Side-chain replacements in a minibinder against a LexA DNA-binding domain protein

The target is a LexA repressor DNA-binding domain-containing protein from Bacillales.

Target sequence: MLTRRQREVLDAIITFTQENNYPPTVREIGSMIGSKSPSTVQDLLKKLKRKGFVTWEPKIPRTIRIIKRIERRVKHGTRGKEPDYRVC

Starting binder sequence: SELEIELSEKIDPEKAEEELKKVAEVNRAEFRRFSGSRATFFYFRDKKAGISFRLVIRDGGSATLRAISDREIPEEILREILEALRRAQQ

Modelled complex:
């Protein structure tokens, strides 16, 4: 089970990699999740790695890889009859 | 809870920043902009509500809004963000 901050980090990695075609650095992850502390991001990454969601090569930048996917529900559009549908 | 909304309307990142800052100020939320090589990213966090939003606006004009919450996603703040994005449409 991931905490909200752990989910935010994982989502940041997925989103950044999808948009740029290379993984983010620790600093870039920090910017995307609003963290002022690189050690906080590193601790969150370590927890994600321990839980089997990500891995990386030590001391080599831009090597973070997603190992385990999280299934997500997607709501399309900003208009429509079903704007109240939410994913829990 | 998590929610992902694909916005098919083209969003102007400069106008979106302007409008989302207003929503952040009203809600006393944290707001940041980060520019990547091919997309603009916005981060919006309301600590009291336990919710974070991330917006990606791509060079092609499409945008994706994601919400990540400890609890059920508050409809009021989601509506405010979606209205701000509607005002930022090109």

All structures and binding effects described here are model predictions, and experiments might show otherwise.

Step 1. F41L/S52A/R58N alters three strand residues of the starting binder, which has no reliable pose from which to read contacts. The predicted effect on affinity is detrimental. The variant also lacks a dependable pose, so no contact explains the decline.

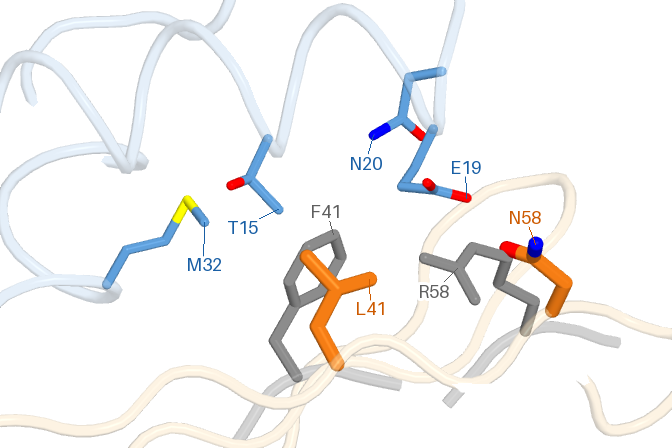
F41L and R58N with target Thr15, Glu19, Asn20 and Met32; close-ups show old side chains gray, new ones orange and target residues blue. Each close-up shows one of several predicted models, with close polar atoms joined by dashes; the text goes by what most predictions agree on, which may be fewer bonds.

Step 2. S1W/E2M/D70E puts hydrophobic residues at the start of the binder's first strand and lengthens a loop acid, all without known partners. The variant is predicted to bind less strongly than the best design so far, still the starting sequence. Its placement remains uncertain.

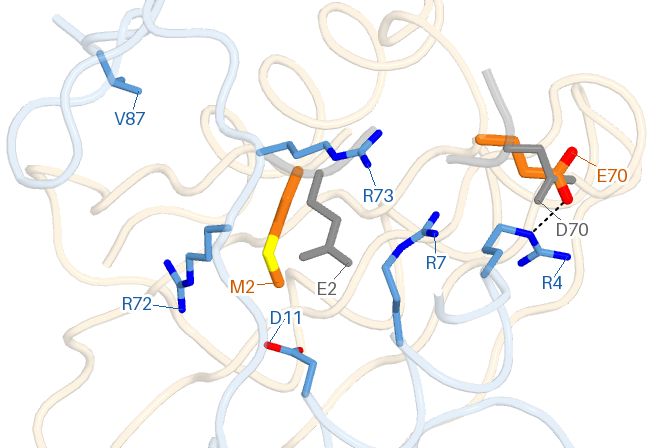
E2M and D70E with target Arg4, Arg7, Asp11, Arg72 and Arg73.

Step 3. E9A/R58Y/E75K removes charges from a binder loop and the fourth strand and reverses one in the second helix, again with no established contacts. The prediction flags a possible affinity loss. No trustworthy pose emerges to show why.

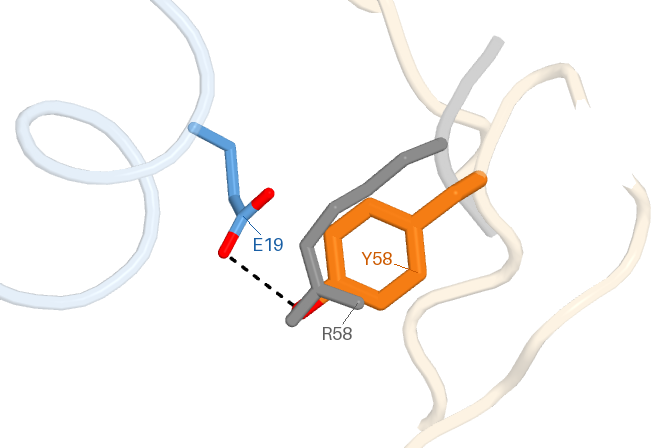
R58Y with target Glu19.

Step 4. Y43K/R66N/E72Q adds a charge to the binder's third strand and neutralizes residues in the fifth strand and a loop, whose partners are unknown. The expected effect on affinity is unfavorable, and the binder still has no settled position.

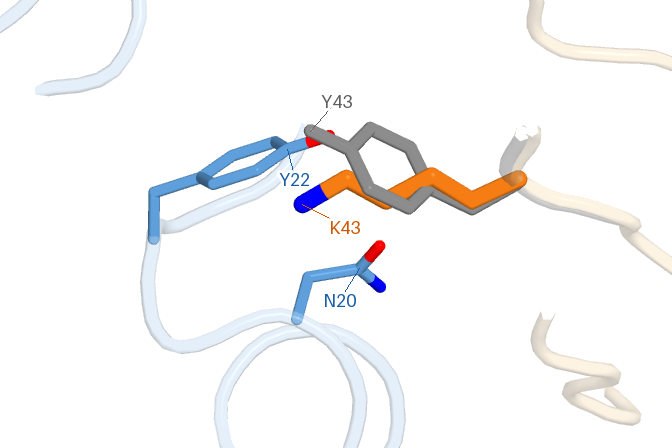
Y43K with target Asn20 and Tyr22, the old binder superimposed on the variant's model.

Step 5. S1G/S62K/R66K strips the binder's first side chain and places two lysines in its fifth strand, none at a defined contact. Computed binding is weaker than for the best design so far. The uncertain pose offers no explanation, and the starting sequence stays.

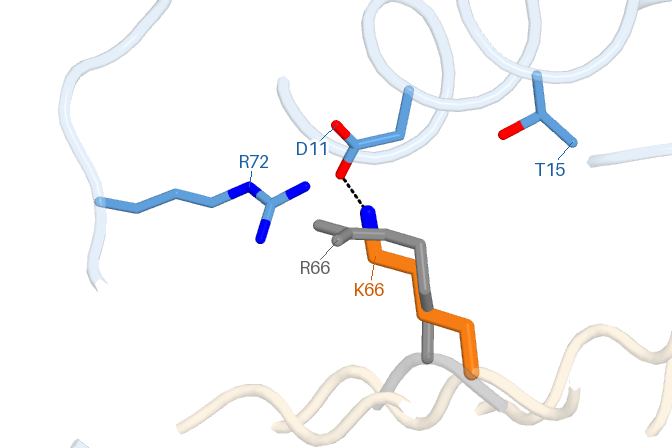
R66K with target Asp11, Thr15 and Arg72.

Step 6. Y43M/R54L replaces a tyrosine and an arginine, both without assigned contacts, in the binder's third and fourth strands. The prediction signals a possible affinity gain, and both replacements are carried forward. A credible pose now appears, with binder Met43 against target Met32 and Gly34, and binder Leu54 against target Thr15 and Met32. Nonpolar side chains probably suit this uncharged patch because they can be buried without stranding a polar group, though their separate contributions are unknown.

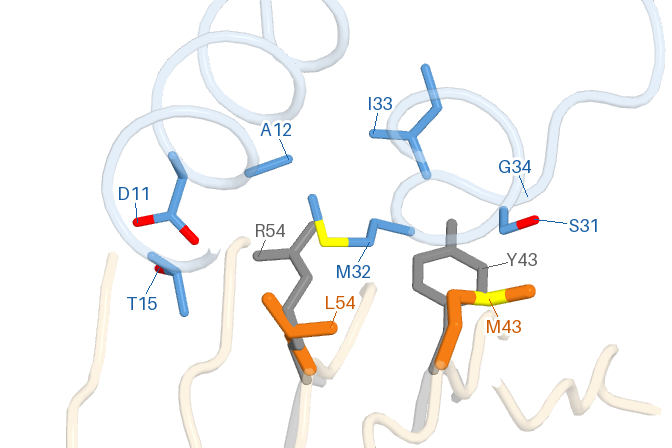
Y43M and R54L with target Asp11, Thr15, Met32, Ile33 and Gly34.

Step 7. V56L/R66F changes binder Val56, which rests against target Glu19, and binder Arg66, which forms a salt bridge with target Asp11 and a hydrogen bond to the backbone of target Arg72. The predicted effect on affinity is strongly detrimental, and the pair is discarded. The pose is no longer reliable. Phenylalanine can make neither polar interaction, and the larger leucine may crowd its site.

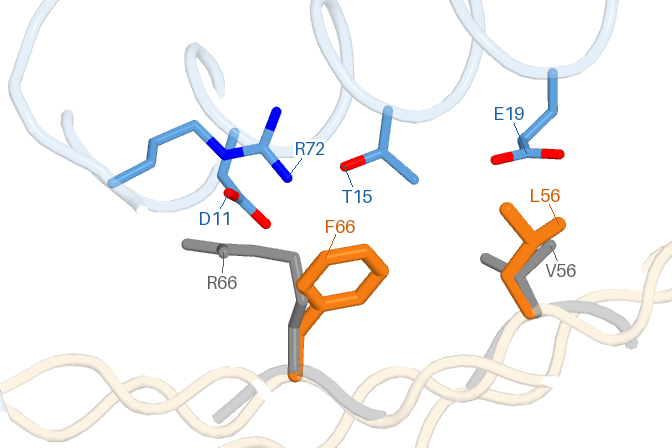
R66F and V56L with target Asp11, Thr15, Glu19 and Arg72, the variant superimposed on the earlier pose.

Step 8. E2I/E4Q/D70M neutralizes three binder acids. Glu2 pairs with target Arg7, Glu4 with target Arg72 and Arg73, and Asp70 with target Arg4. The variant is expected to bind far less strongly than the best design so far and is set aside. It has no dependable pose, plausibly because these salt bridges together hold the binder against the target's arginines.

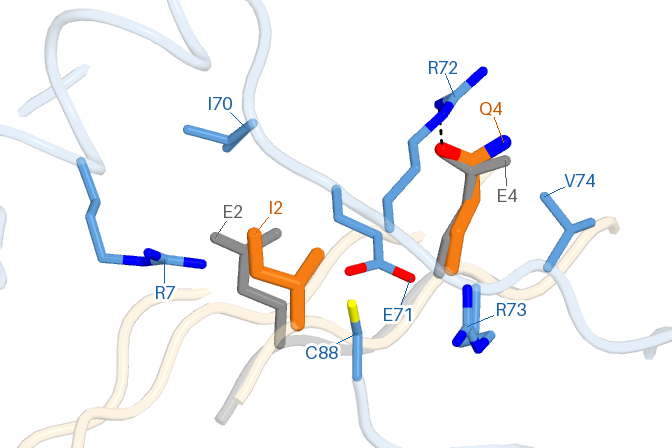
E2I and E4Q with target Arg7, Ile70, Arg72 and Arg73.

Step 9. F34H/F41Y/S69A alters three binder strands. Phe34 lies against target Phe16, Ser31 and Met32, Phe41 meets target Phe16, Glu19 and Met32, and the Ser69 backbone hydrogen-bonds to target Arg7. The prediction points to a large affinity gain, and all three replacements are kept. In a shifted pose, binder His34 hydrogen-bonds to target Ser31 and binder Tyr41 to target Asn20, while both still touch target Met32. Binder Ala69 retains the backbone bond, and binder Arg45 gains a salt bridge with target Glu8. Rings bearing polar groups seem suited to a hydrophobic patch with a polar rim, although no replacement is tested alone.

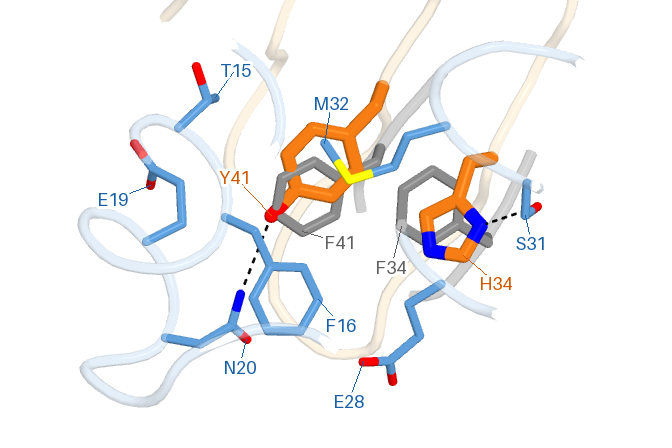
F41Y and F34H with target Phe16, Glu19, Asn20, Ser31 and Met32.

Step 10. S8K/K47L/I57V involves binder loop residues Ser8, which grazes target Gly77, Thr78 and Arg79, and Lys47, which grazes target Arg4. Binder Ile57, in the fourth strand, has no lasting contact. Essentially no effect on affinity is expected, and the set is not adopted. The new side chains remain just as peripheral, which probably explains the indifference.

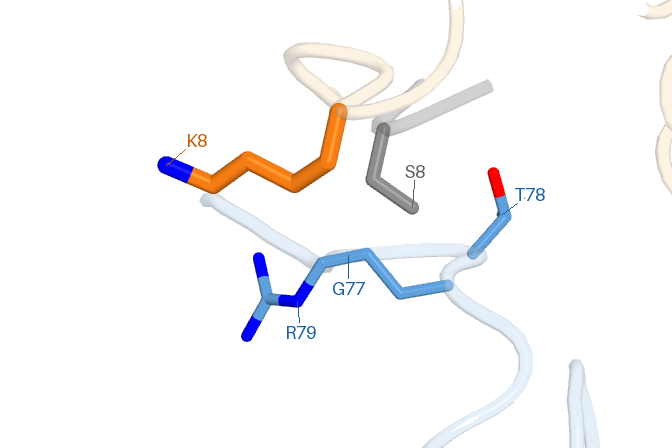
S8K with target Gly77, Thr78 and Arg79.

Step 11. L3D/H34L/M43R changes binder Leu3, which brushes target Arg73 and Lys75, binder His34, which contacts target Ser31 and Met32, and binder Met43, which lies against target Glu8 and Ile33. Modelled binding is much weaker than for the best design so far, which stands. No reliable pose remains. Leucine cannot supply the histidine's hydrogen bond, and arginine may be hard to bury beside target Ile33 despite the nearby acid.

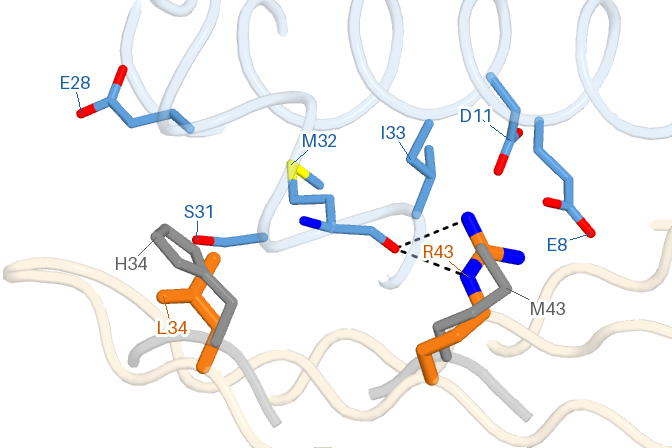
M43R and H34L with target Glu8, Ser31, Met32 and Ile33.

Step 12. R32K/Y41E/L82K replaces binder Arg32, which touches target Gly34, and binder Tyr41, which spans target Thr15, Glu19, Asn20 and Met32. Binder Leu82, in the second helix, only skims target Tyr85. The prediction flags a large affinity loss, and the variant is dropped. The binder docks differently, with its Glu41 against target Ile60 and Pro61 and neither new lysine in steady contact. Losing the ring and bringing an acid toward target Glu19 could both disfavor the former site.

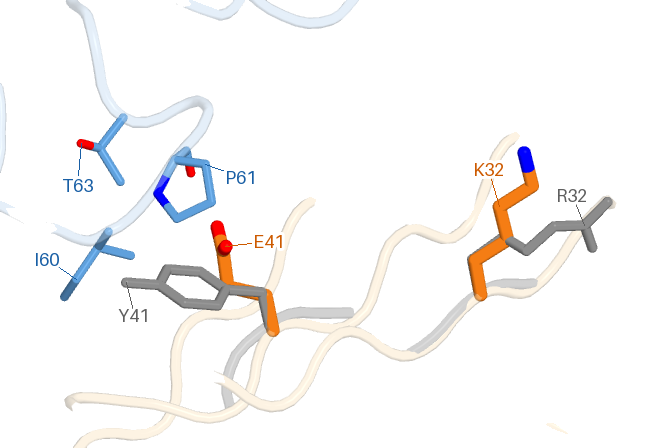
Y41E and R32K with target Ile60, Pro61 and Thr63, the old binder superimposed on the variant's model.

Step 13. S8K/R32A/K47L revisits the binder's two marginal loop positions and shortens its Arg32, which sits against target Gly34. The predicted effect on affinity is beneficial, and all three are carried forward. Binder Lys8 reaches target Asp84, binder Leu47 still grazes target Arg4, and binder Ala32 only brushes target Ser31 and Gly34. Nearby, binder His34 gains contact with target Glu28. Because the loop replacements brought no gain in step 10, R32A is the likelier contributor, perhaps by letting the strand settle, but it is never isolated.

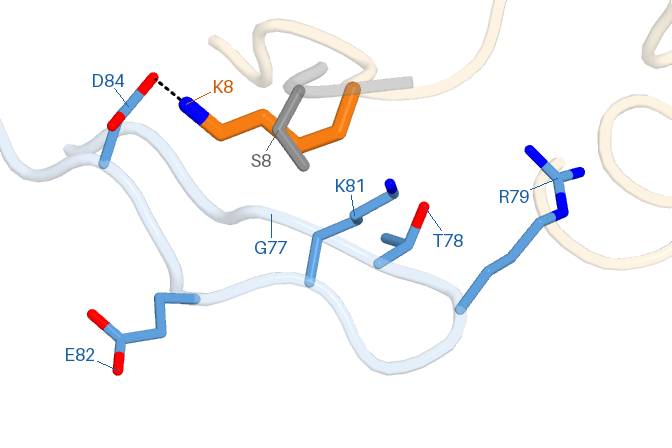
S8K with target Gly77, Lys81, Glu82 and Asp84.

Step 14. K8S/I51V reverts binder Lys8, which touches target Asp84, and trims binder Ile51, whose backbone hydrogen-bonds to target Arg4. The variant is predicted to bind about as strongly as the best design so far and is not retained. Binder Ser8 has no steady partner and binder Val51 only skims target Arg4, while binder Ser52 now rests against that arginine. Neither lost contact appears essential.

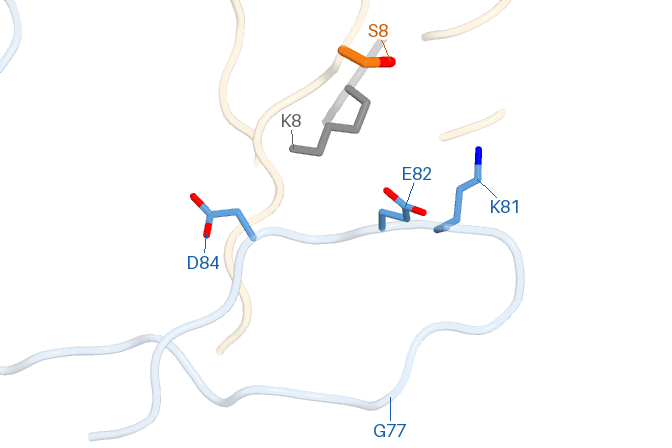
K8S with target Gly77, Lys81, Glu82 and Asp84.

Step 15. R38H/L54V changes binder loop residue Arg38, which touches target Asn20 and hydrogen-bonds to the backbone of target Glu19, and binder Leu54, which covers target Asp11 and Thr15. The prediction suggests little change in affinity, so the previous design stays. Binder His38 keeps only the contact with target Asn20, and binder Val54 just reaches target Asp11. The thinner contacts do not explain the unchanged result, but both positions appear tolerant.

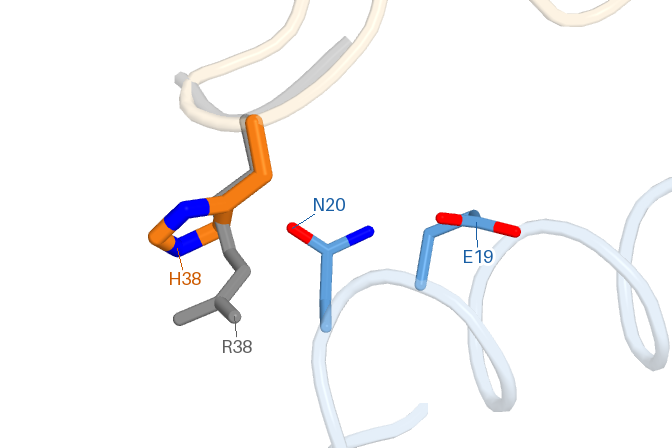
R38H with target Glu19 and Asn20.

Step 16. Y41Q/L47W replaces binder Tyr41, which packs against target Thr15, Phe16, Glu19 and Met32 and hydrogen-bonds to target Asn20, and binder Leu47, which grazes target Arg4. The expected effect on affinity is severely detrimental. The pose shifts, leaving binder Gln41 touching only target Met32 and binder Trp47 against target Arg5. As in step 12, loss of the ring is a plausible cause, though the bulky tryptophan may contribute.

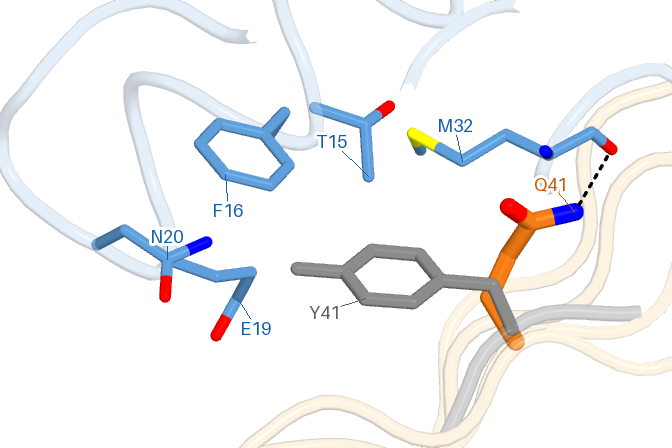
Y41Q with target Thr15, Phe16, Glu19, Asn20 and Met32.

The best design overall comes from step 13 and carries S8K/R32A/F34H/F41Y/Y43M/K47L/R54L/S69A. It has a confidently modelled interface and is predicted to bind far more strongly than the starting sequence.

Final binder sequence: SELEIELKEKIDPEKAEEELKKVAEVNRAEFARHSGSRATYFMFRDLKAGISFLLVIRDGGSATLRAIADREIPEEILREILEALRRAQQ

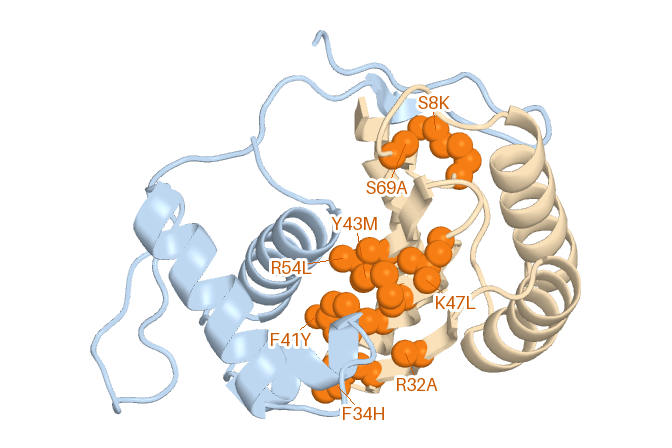
The final complex, with the target pale blue, the binder pale orange and side chains that differ from the start as orange spheres.

For this target, the predictions favor a sheet that covers the patch around target Thr15, Phe16, Met32 and Ile33. The preferred binder residues are tyrosine at 41 and histidine at 34, which both pack and hydrogen-bond, methionine at 43, and an aliphatic residue at 54. Around them the models favor complementary charges: binder acids at 2, 4 and 70 facing target Arg7, Arg73 and Arg4, and binder arginines at 45, 58 and 66 facing target Glu8, Glu19 and Asp11. A small residue may help at binder position 32, while 8, 38, 51 and 57 seem to allow some variation. Since the evidence comes from combined replacements, the cautions are inferences. The predictions argue against removing the ring at 41 or the polar ring at 34, placing a positive charge at 43, and giving up the salt bridges made by Arg66 and the three binder acids.